Fitting a minibinder to a YcgL domain

A surface that mixes nonpolar side chains, charged groups and exposed backbone poses a chemical problem: a binder must cover the greasy parts while compensating the polar groups that lose contact with water. The site considered here, on a YcgL domain-containing protein from Idiomarinaceae, combined all three across its strands and loops.

Target sequence: MLVRILRSPKKADTYLYLPLKAEIDELPEVLQGLFTPEQLVTKLSITPERQLARISGVKLLEHLNTEGYYLQVPPPVVSLLRTPE

The starting design was a helical minibinder of 72 residues: SMRIVNEFIEKHKRNPPDMLYDVLENEVETGIVPKRDVMGIVEYIENKAKRRGFDPLMMKDIKDAFLRRVFQ

Folding the sequences together gives this model.
């Protein structure tokens, strides 16, 4: 499956994965607002065997096939409570 | 080459370091970035992860898995 990754112009480090030919105008209104105007990061070919940094190809394809998108939020920042400054 | 490393950085500098590994892997697969330039870009990504406070254990796992896929 060909997929495109959009970067949010409104929320830092927030990404939306869509099938290449899907339109954002059919998504929940909150997501449309977060990803307008569209900012393309890249296009990827996704197979079940593909490993992405934050998600497996299998799990990503599940999201795309059931919900039509996958929203990736920023990971937790390393807590300063673990390491003294 | 330094030119290819610098072009990757300029094109993708707004993205977080975990996303950059996925972008880089795609650009290796599609021939935009030759394998000989991968480590220069990985150094950039590692420095960015440190500056942005990303979990170093998470980033190490991502980097190691990425390198296994690209060079094996």
């Amino acid at each position: 499956m060909l997929v495109r990754i959009l970067r949010s112009p409104k929320k830092a480090d927030t990404y939306l994965y869509l099938p290449l030919k899907a339109e954002i105008d059919e998504l929940p209104e909150v997501l449309q607002g977060l990803f307008t105007p569209e900012q393309l990061v890249t296009k990827l070919s996704i197979t079940p065997e593909r490993q992405l940094a934050r998600i497996s190809g299998v799990k990503l394809l599940e999201h795309l096939n059931t919900e039509g998108y996958y929203l990736q939020v920023p990971p937790p920042v390393v807590s300063l409570l673990r390491t003294p400054e | 080459s330094m030119r290819i490393v610098n072009e990757f950085i300029e094109k993708h500098k707004r993205n977080p370091p975990d996303m950059l590994y996925d972008v880089l892997e795609n650009e290796v697969e599609t021939g935009i970035v030759p394998k000989r330039d991968v480590m220069g870009i990985v150094e950039y990504i590692e420095n960015k992860a440190k500056r942005r406070g990303f979990d170093p254990l998470m980033m190490k796992d991502i980097k190691d898995a990425f390198l296994r896929r690209v060079f094996q």

All structures and effects of sequence changes were computed, and none was measured. Each variant was built on the working design, meaning the best so far, and compared with it. Edits always refer to binder residues.

The first variant was R52->K + D55->E + R69->P. R52 in helix 3 had formed a salt bridge with target D13, loop residue D55 had rested against target V78, and R69 in helix 4 had hydrogen-bonded to the backbone of target Q51. Predicted binding deteriorated sharply, and the binder could not be placed reliably. Proline may have disrupted the helix, but the three edits could not be judged separately.

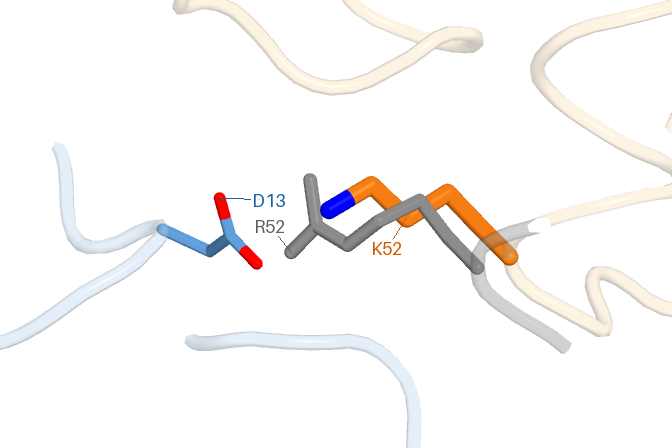
The R52->K edit is shown beside target D13, with the old side chain gray, the new one orange and the target blue. These views use one predicted model apiece and draw its polar contacts as dashes; the description keeps to bonds found in a majority of the models.

P16->L changed a loop proline that lay against target D13 and Y15. This edit seemed to help modelled binding greatly and entered the working design. Leucine kept both contacts and added a hydrogen bond from its backbone to target Y15, although binder M58 lost touch with target P75. Proline has a constrained backbone with no amide hydrogen, so removing it probably freed the loop to make that bond.

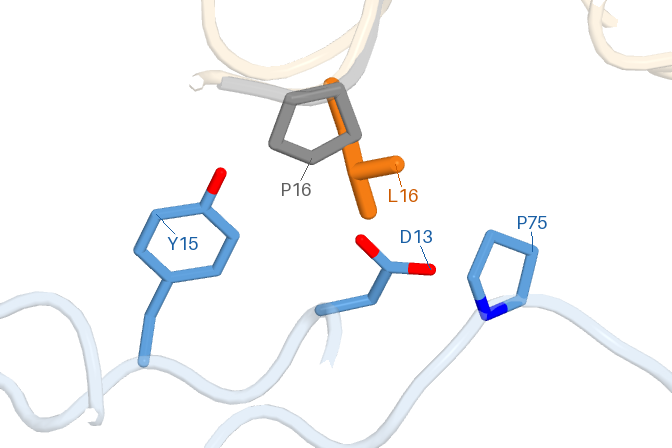
P16->L is shown with target D13, Y15 and P75.

R52->N replaced the arginine paired with target D13. The predicted interaction was greatly weakened, and the edit was dropped. Asparagine found no lasting partner, and binder R69 lost its hydrogen bond to target Q51. A short, neutral amide presumably offered neither the reach nor the charge to engage the aspartate.

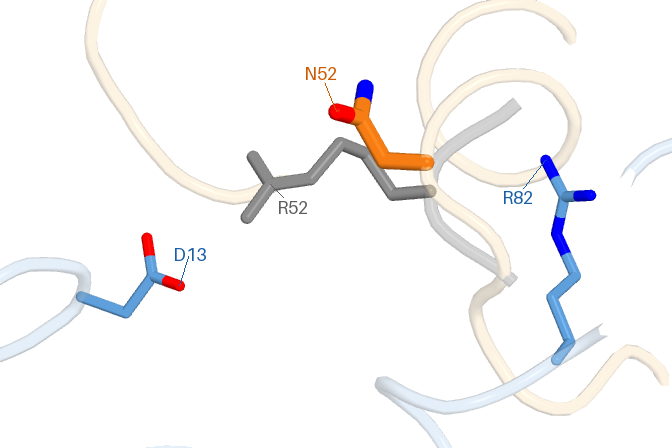
R52->N is shown with target D13 and R82.

D22->N altered a helix 2 aspartate that touched target L52 and A53 and hydrogen-bonded to the latter's backbone. Carrying it, the binder was severely impaired in predicted binding, so D22 stayed. No dependable bound arrangement emerged. Since the two side chains are nearly the same size, the carboxylate's charge and strength as a hydrogen-bond acceptor probably mattered.

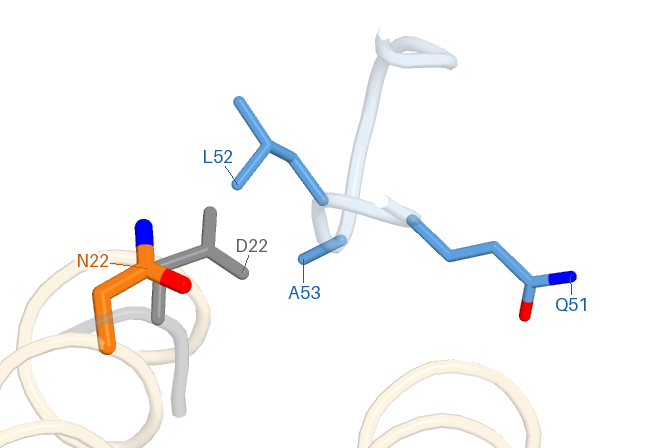
D22->N is overlaid on the earlier design's pose, with target Q51, L52 and A53.

In R14->D + N15->T + T30->N, loop residue R14 had lain against the like-charged target R7, while N15 had hydrogen-bonded to target Y15 and touched target V41. T30 in helix 2 had no regular partner. Computed affinity decreased, and the variant was set aside. D14 touched target R7 and made a backbone hydrogen bond to target Y15, but T15 only grazed the old partners, N30 stayed unengaged, and binder M19 lost contact with target V41. Looser packing may have outweighed any relief of charge repulsion.

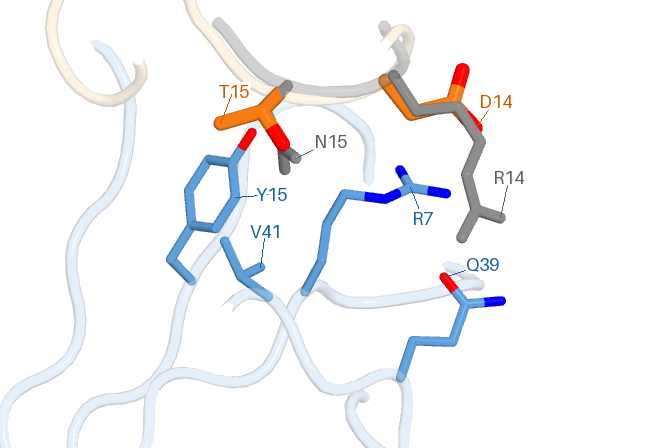
R14->D + N15->T is shown with target R7, Y15, Q39 and V41.

A65->G removed a methyl group from a helix 4 position with no consistent target contact. Incorporating it was predicted to boost affinity, and it joined P16->L in the working design. Glycine made no consistent contact either, and binder R69 lost its hydrogen bond to target Q51. The contacts did not explain the gain.

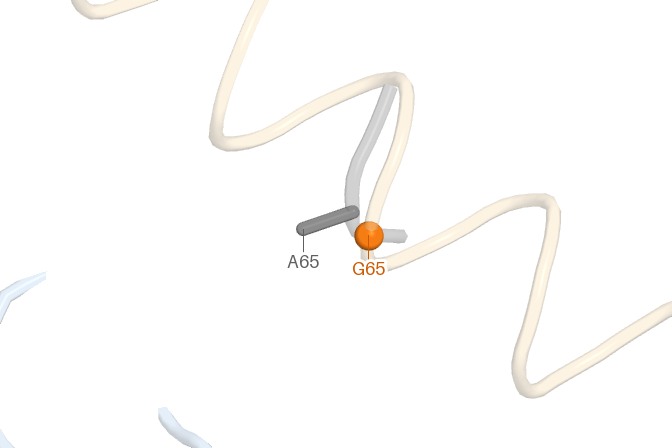
A65->G is shown, with no target residue near enough to draw.

E29->V replaced the helix 2 glutamate that formed a salt bridge with target R50. For this variant, modelled binding deteriorated, and E29 was retained. Valine did not engage the target, so the missing charge pair was the likely cost.

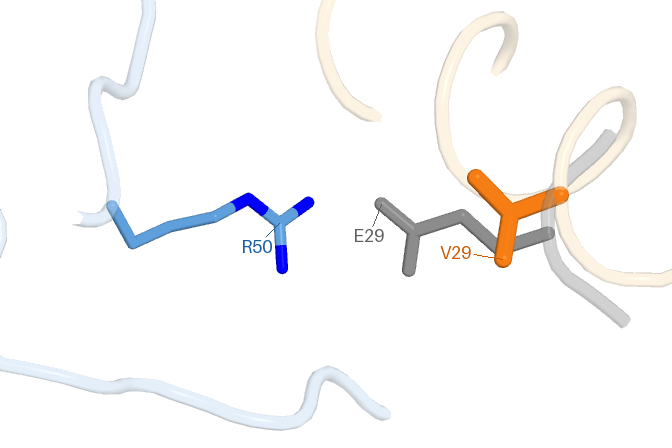
E29->V is shown with target R50.

N26->D put a charge on a helix 2 residue that touched target L44 and hydrogen-bonded to target T42 and the backbone of target K43. The edit seemed to hurt predicted binding and was not kept. Aspartate still touched target L44 and gained a salt bridge with target R50, but lost both hydrogen bonds. Elsewhere, binder M58 regained target P75, while binder N15 lost its packing against target Y15. The new salt bridge apparently did not repay the losses, perhaps because aspartate cannot donate hydrogen bonds as an amide does.

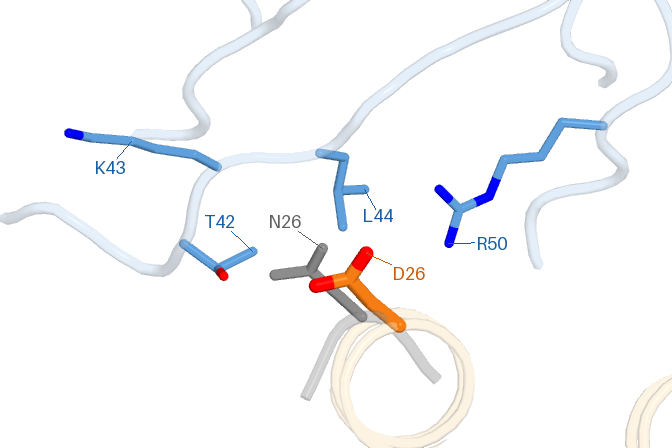
N26->D is shown with target T42, K43, L44 and R50.

E25->Q + R52->A + R69->Q neutralized three side chains. E25 in helix 2 had brushed target R50 and Q51, R52 had paired with target D13, and R69 had leaned on target Q51. The computed interaction was greatly weakened, and the variant was discarded. Its placement was too uncertain to assign contacts. Losing R52 was a plausible cause, given the earlier asparagine result, though the other edits may have contributed.

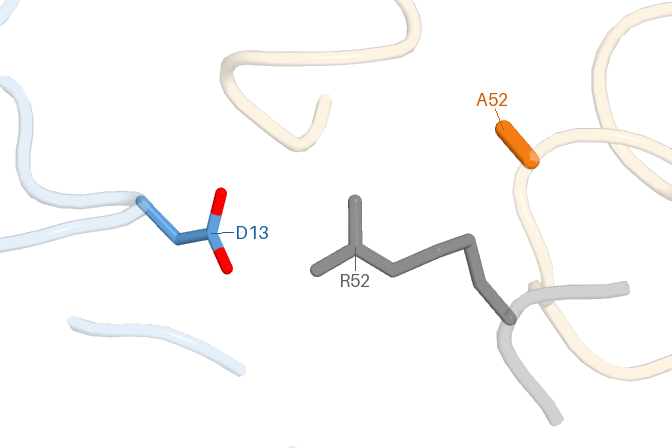
R52->A is overlaid on the earlier design's pose, with target D13.

R14->D alone reversed the charge next to target R7. With this edit, the binder was essentially unchanged in predicted binding, and R14 remained. Aspartate made only glancing contact with target R7 and Y15, and binder N15 lost its packing against that tyrosine. The nearby like charges thus seemed to cost little, and the earlier loss with R14->D + N15->T + T30->N more likely involved its other edits.

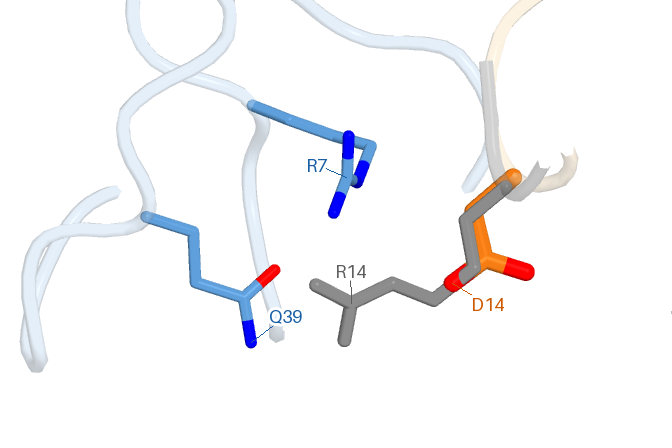
R14->D is shown with target R7 and Q39.

R14->M + D22->W + E29->R changed the neighbor of target R7, the aspartate bonded to target A53, and the partner of target R50. Expected affinity fell far below that of the working design, which stood unchanged. No trustworthy complex emerged. Tryptophan may have crowded the target loop and arginine may have repelled target R50, but neither effect was isolated.

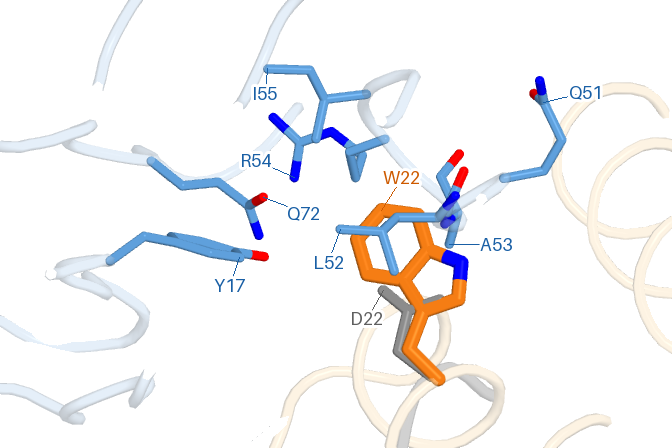
D22->W is overlaid on the earlier design's pose, with target residues including Y17, L52, A53 and R54.

R14->G + N26->D + R52->L altered the side chains that met, respectively, target R7, target T42 through L44, and target D13. Incorporating these edits was predicted to reduce affinity steeply, and none was carried forward. The binder's position could not be established. The result was consistent with the separate losses already seen at binder positions 26 and 52.

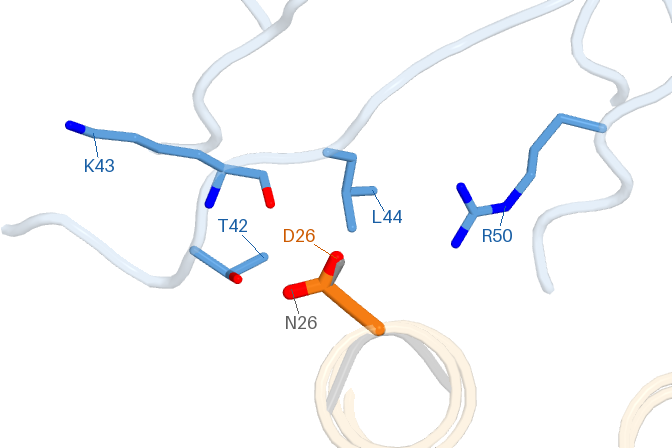
N26->D is overlaid on the earlier design's pose, with target T42, K43, L44 and R50.

E29->Y put an aromatic ring in place of the glutamate paired with target R50. Predicted binding deteriorated sharply, so glutamate stayed. Tyrosine held no stable contact, and the binder shifted on the target. Like valine, it removed the salt bridge, and its bulk may have caused the shift and the larger penalty.

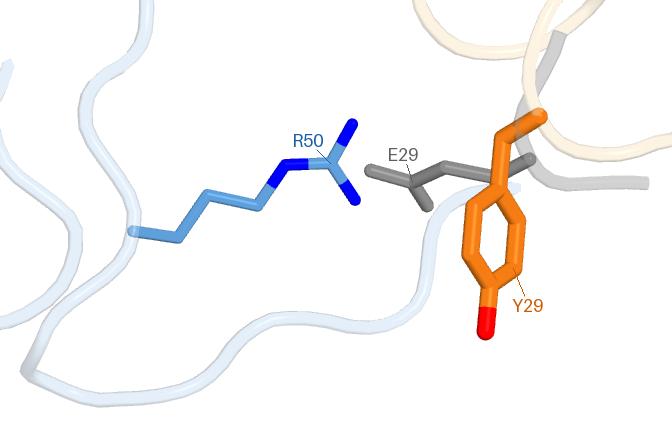
E29->Y is shown with target R50.

L16->S + F54->L + M58->F edited two loops and helix 4. L16 had touched target D13 and Y15, F54 had rested on target P75, and M58 had no persistent contact in the working design. The combination seemed to help modelled binding greatly and became the working design. S16 kept the contact with target D13 and the backbone hydrogen bond to target Y15, L54 still met target P75, and F58 settled against target R54, P75 and P76.

Around them, binder N15 gained a hydrogen bond to target R7, binder D18 reached target P75, and binder D55 formed a backbone-to-backbone hydrogen bond with target P76. Binder N26 lost its bond to target K43. Aromatic rings stack well against proline and arginine, making F58 a plausible contributor, but the gain could be assigned only to the three edits together.

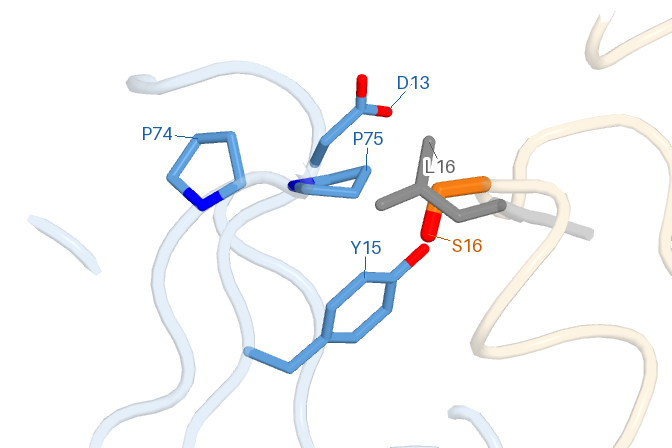
L16->S is shown with target D13, Y15, P74 and P75.

R14->S shortened and neutralized the side chain beside target R7. The predicted interaction was preserved at about the same strength, and the edit was not adopted. Serine only skimmed target R7 and Y15, again suggesting that this side chain contributed little overall.

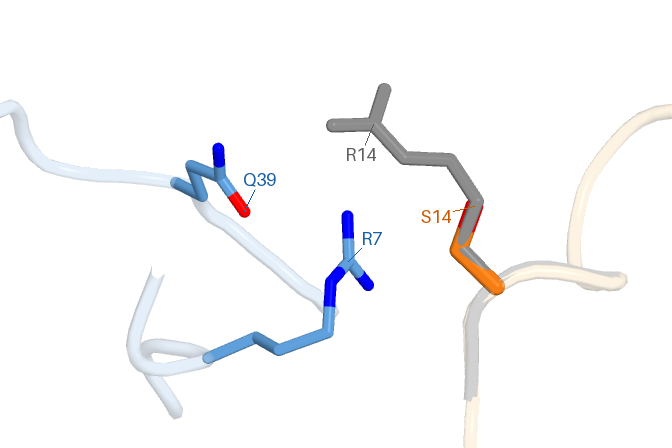
R14->S is shown with target R7 and Q39.

D22->K reversed the charge of the residue nestled against target L52 and A53. Carrying it, the binder was severely impaired in computed binding, and the edit was rejected. No reliable bound structure was obtained. Lysine's side chain cannot accept a hydrogen bond and would bring positive charge toward an arginine-bearing target loop, which fitted the inference that this position needed a carboxylate.

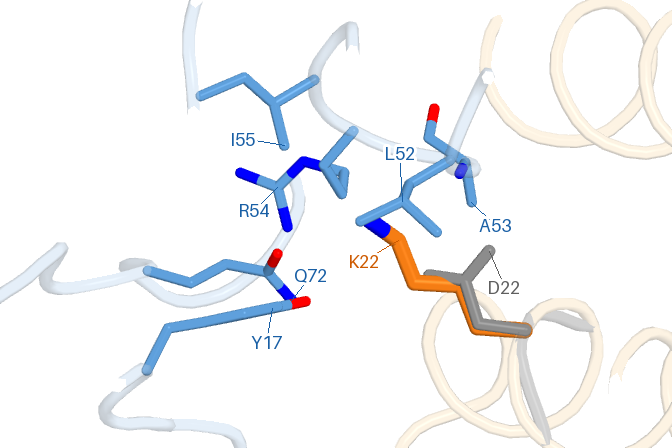
D22->K is overlaid on the earlier design's pose, with target residues including Y17, L52, A53 and R54.

The best design overall carried P16->S + F54->L + M58->F + A65->G relative to the start. Its interface was modelled with confidence, and its predicted binding was far better.

Final sequence: SMRIVNEFIEKHKRNSPDMLYDVLENEVETGIVPKRDVMGIVEYIENKAKRRGLDPLFMKDIKDGFLRRVFQ

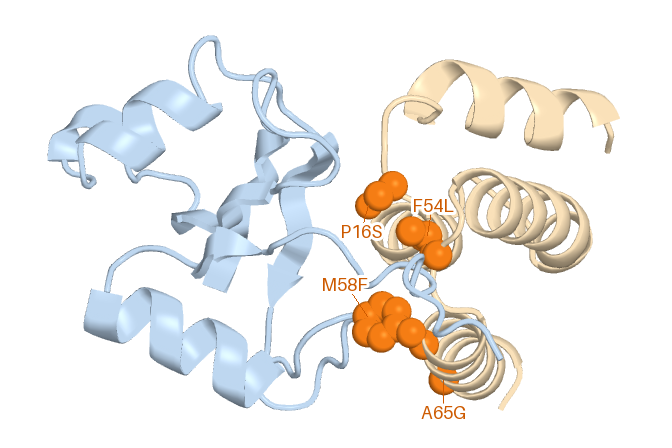
The whole final complex is shown with the target pale blue, the binder pale orange and the side chains that differ from the start as orange spheres.

Taken together, the predictions favored a binder with three well-placed charges: aspartate at 22 against the backbone of target A53, glutamate at 29 facing target R50, and arginine at 52 facing target D13. They preferred asparagine to aspartate at 26, and a residue at 16 whose backbone could bond to target Y15, as both leucine and serine did. Leucine at 54 and phenylalanine at 58, beside the target's prolines, were favored in combination with serine at 16, while glycine at 65 helped for no evident reason. Binder M19 covered target I5, Y15, Y17 and V41, binder D18 paired with target R54, and binder N15 bonded to target R7 and Y15, although none was tested alone. Position 14 tolerated positive, negative and small neutral side chains. The predictions argued against proline at 16, against neutralizing or reversing the charge at 22, and against giving up the salt bridges at 29 and 52.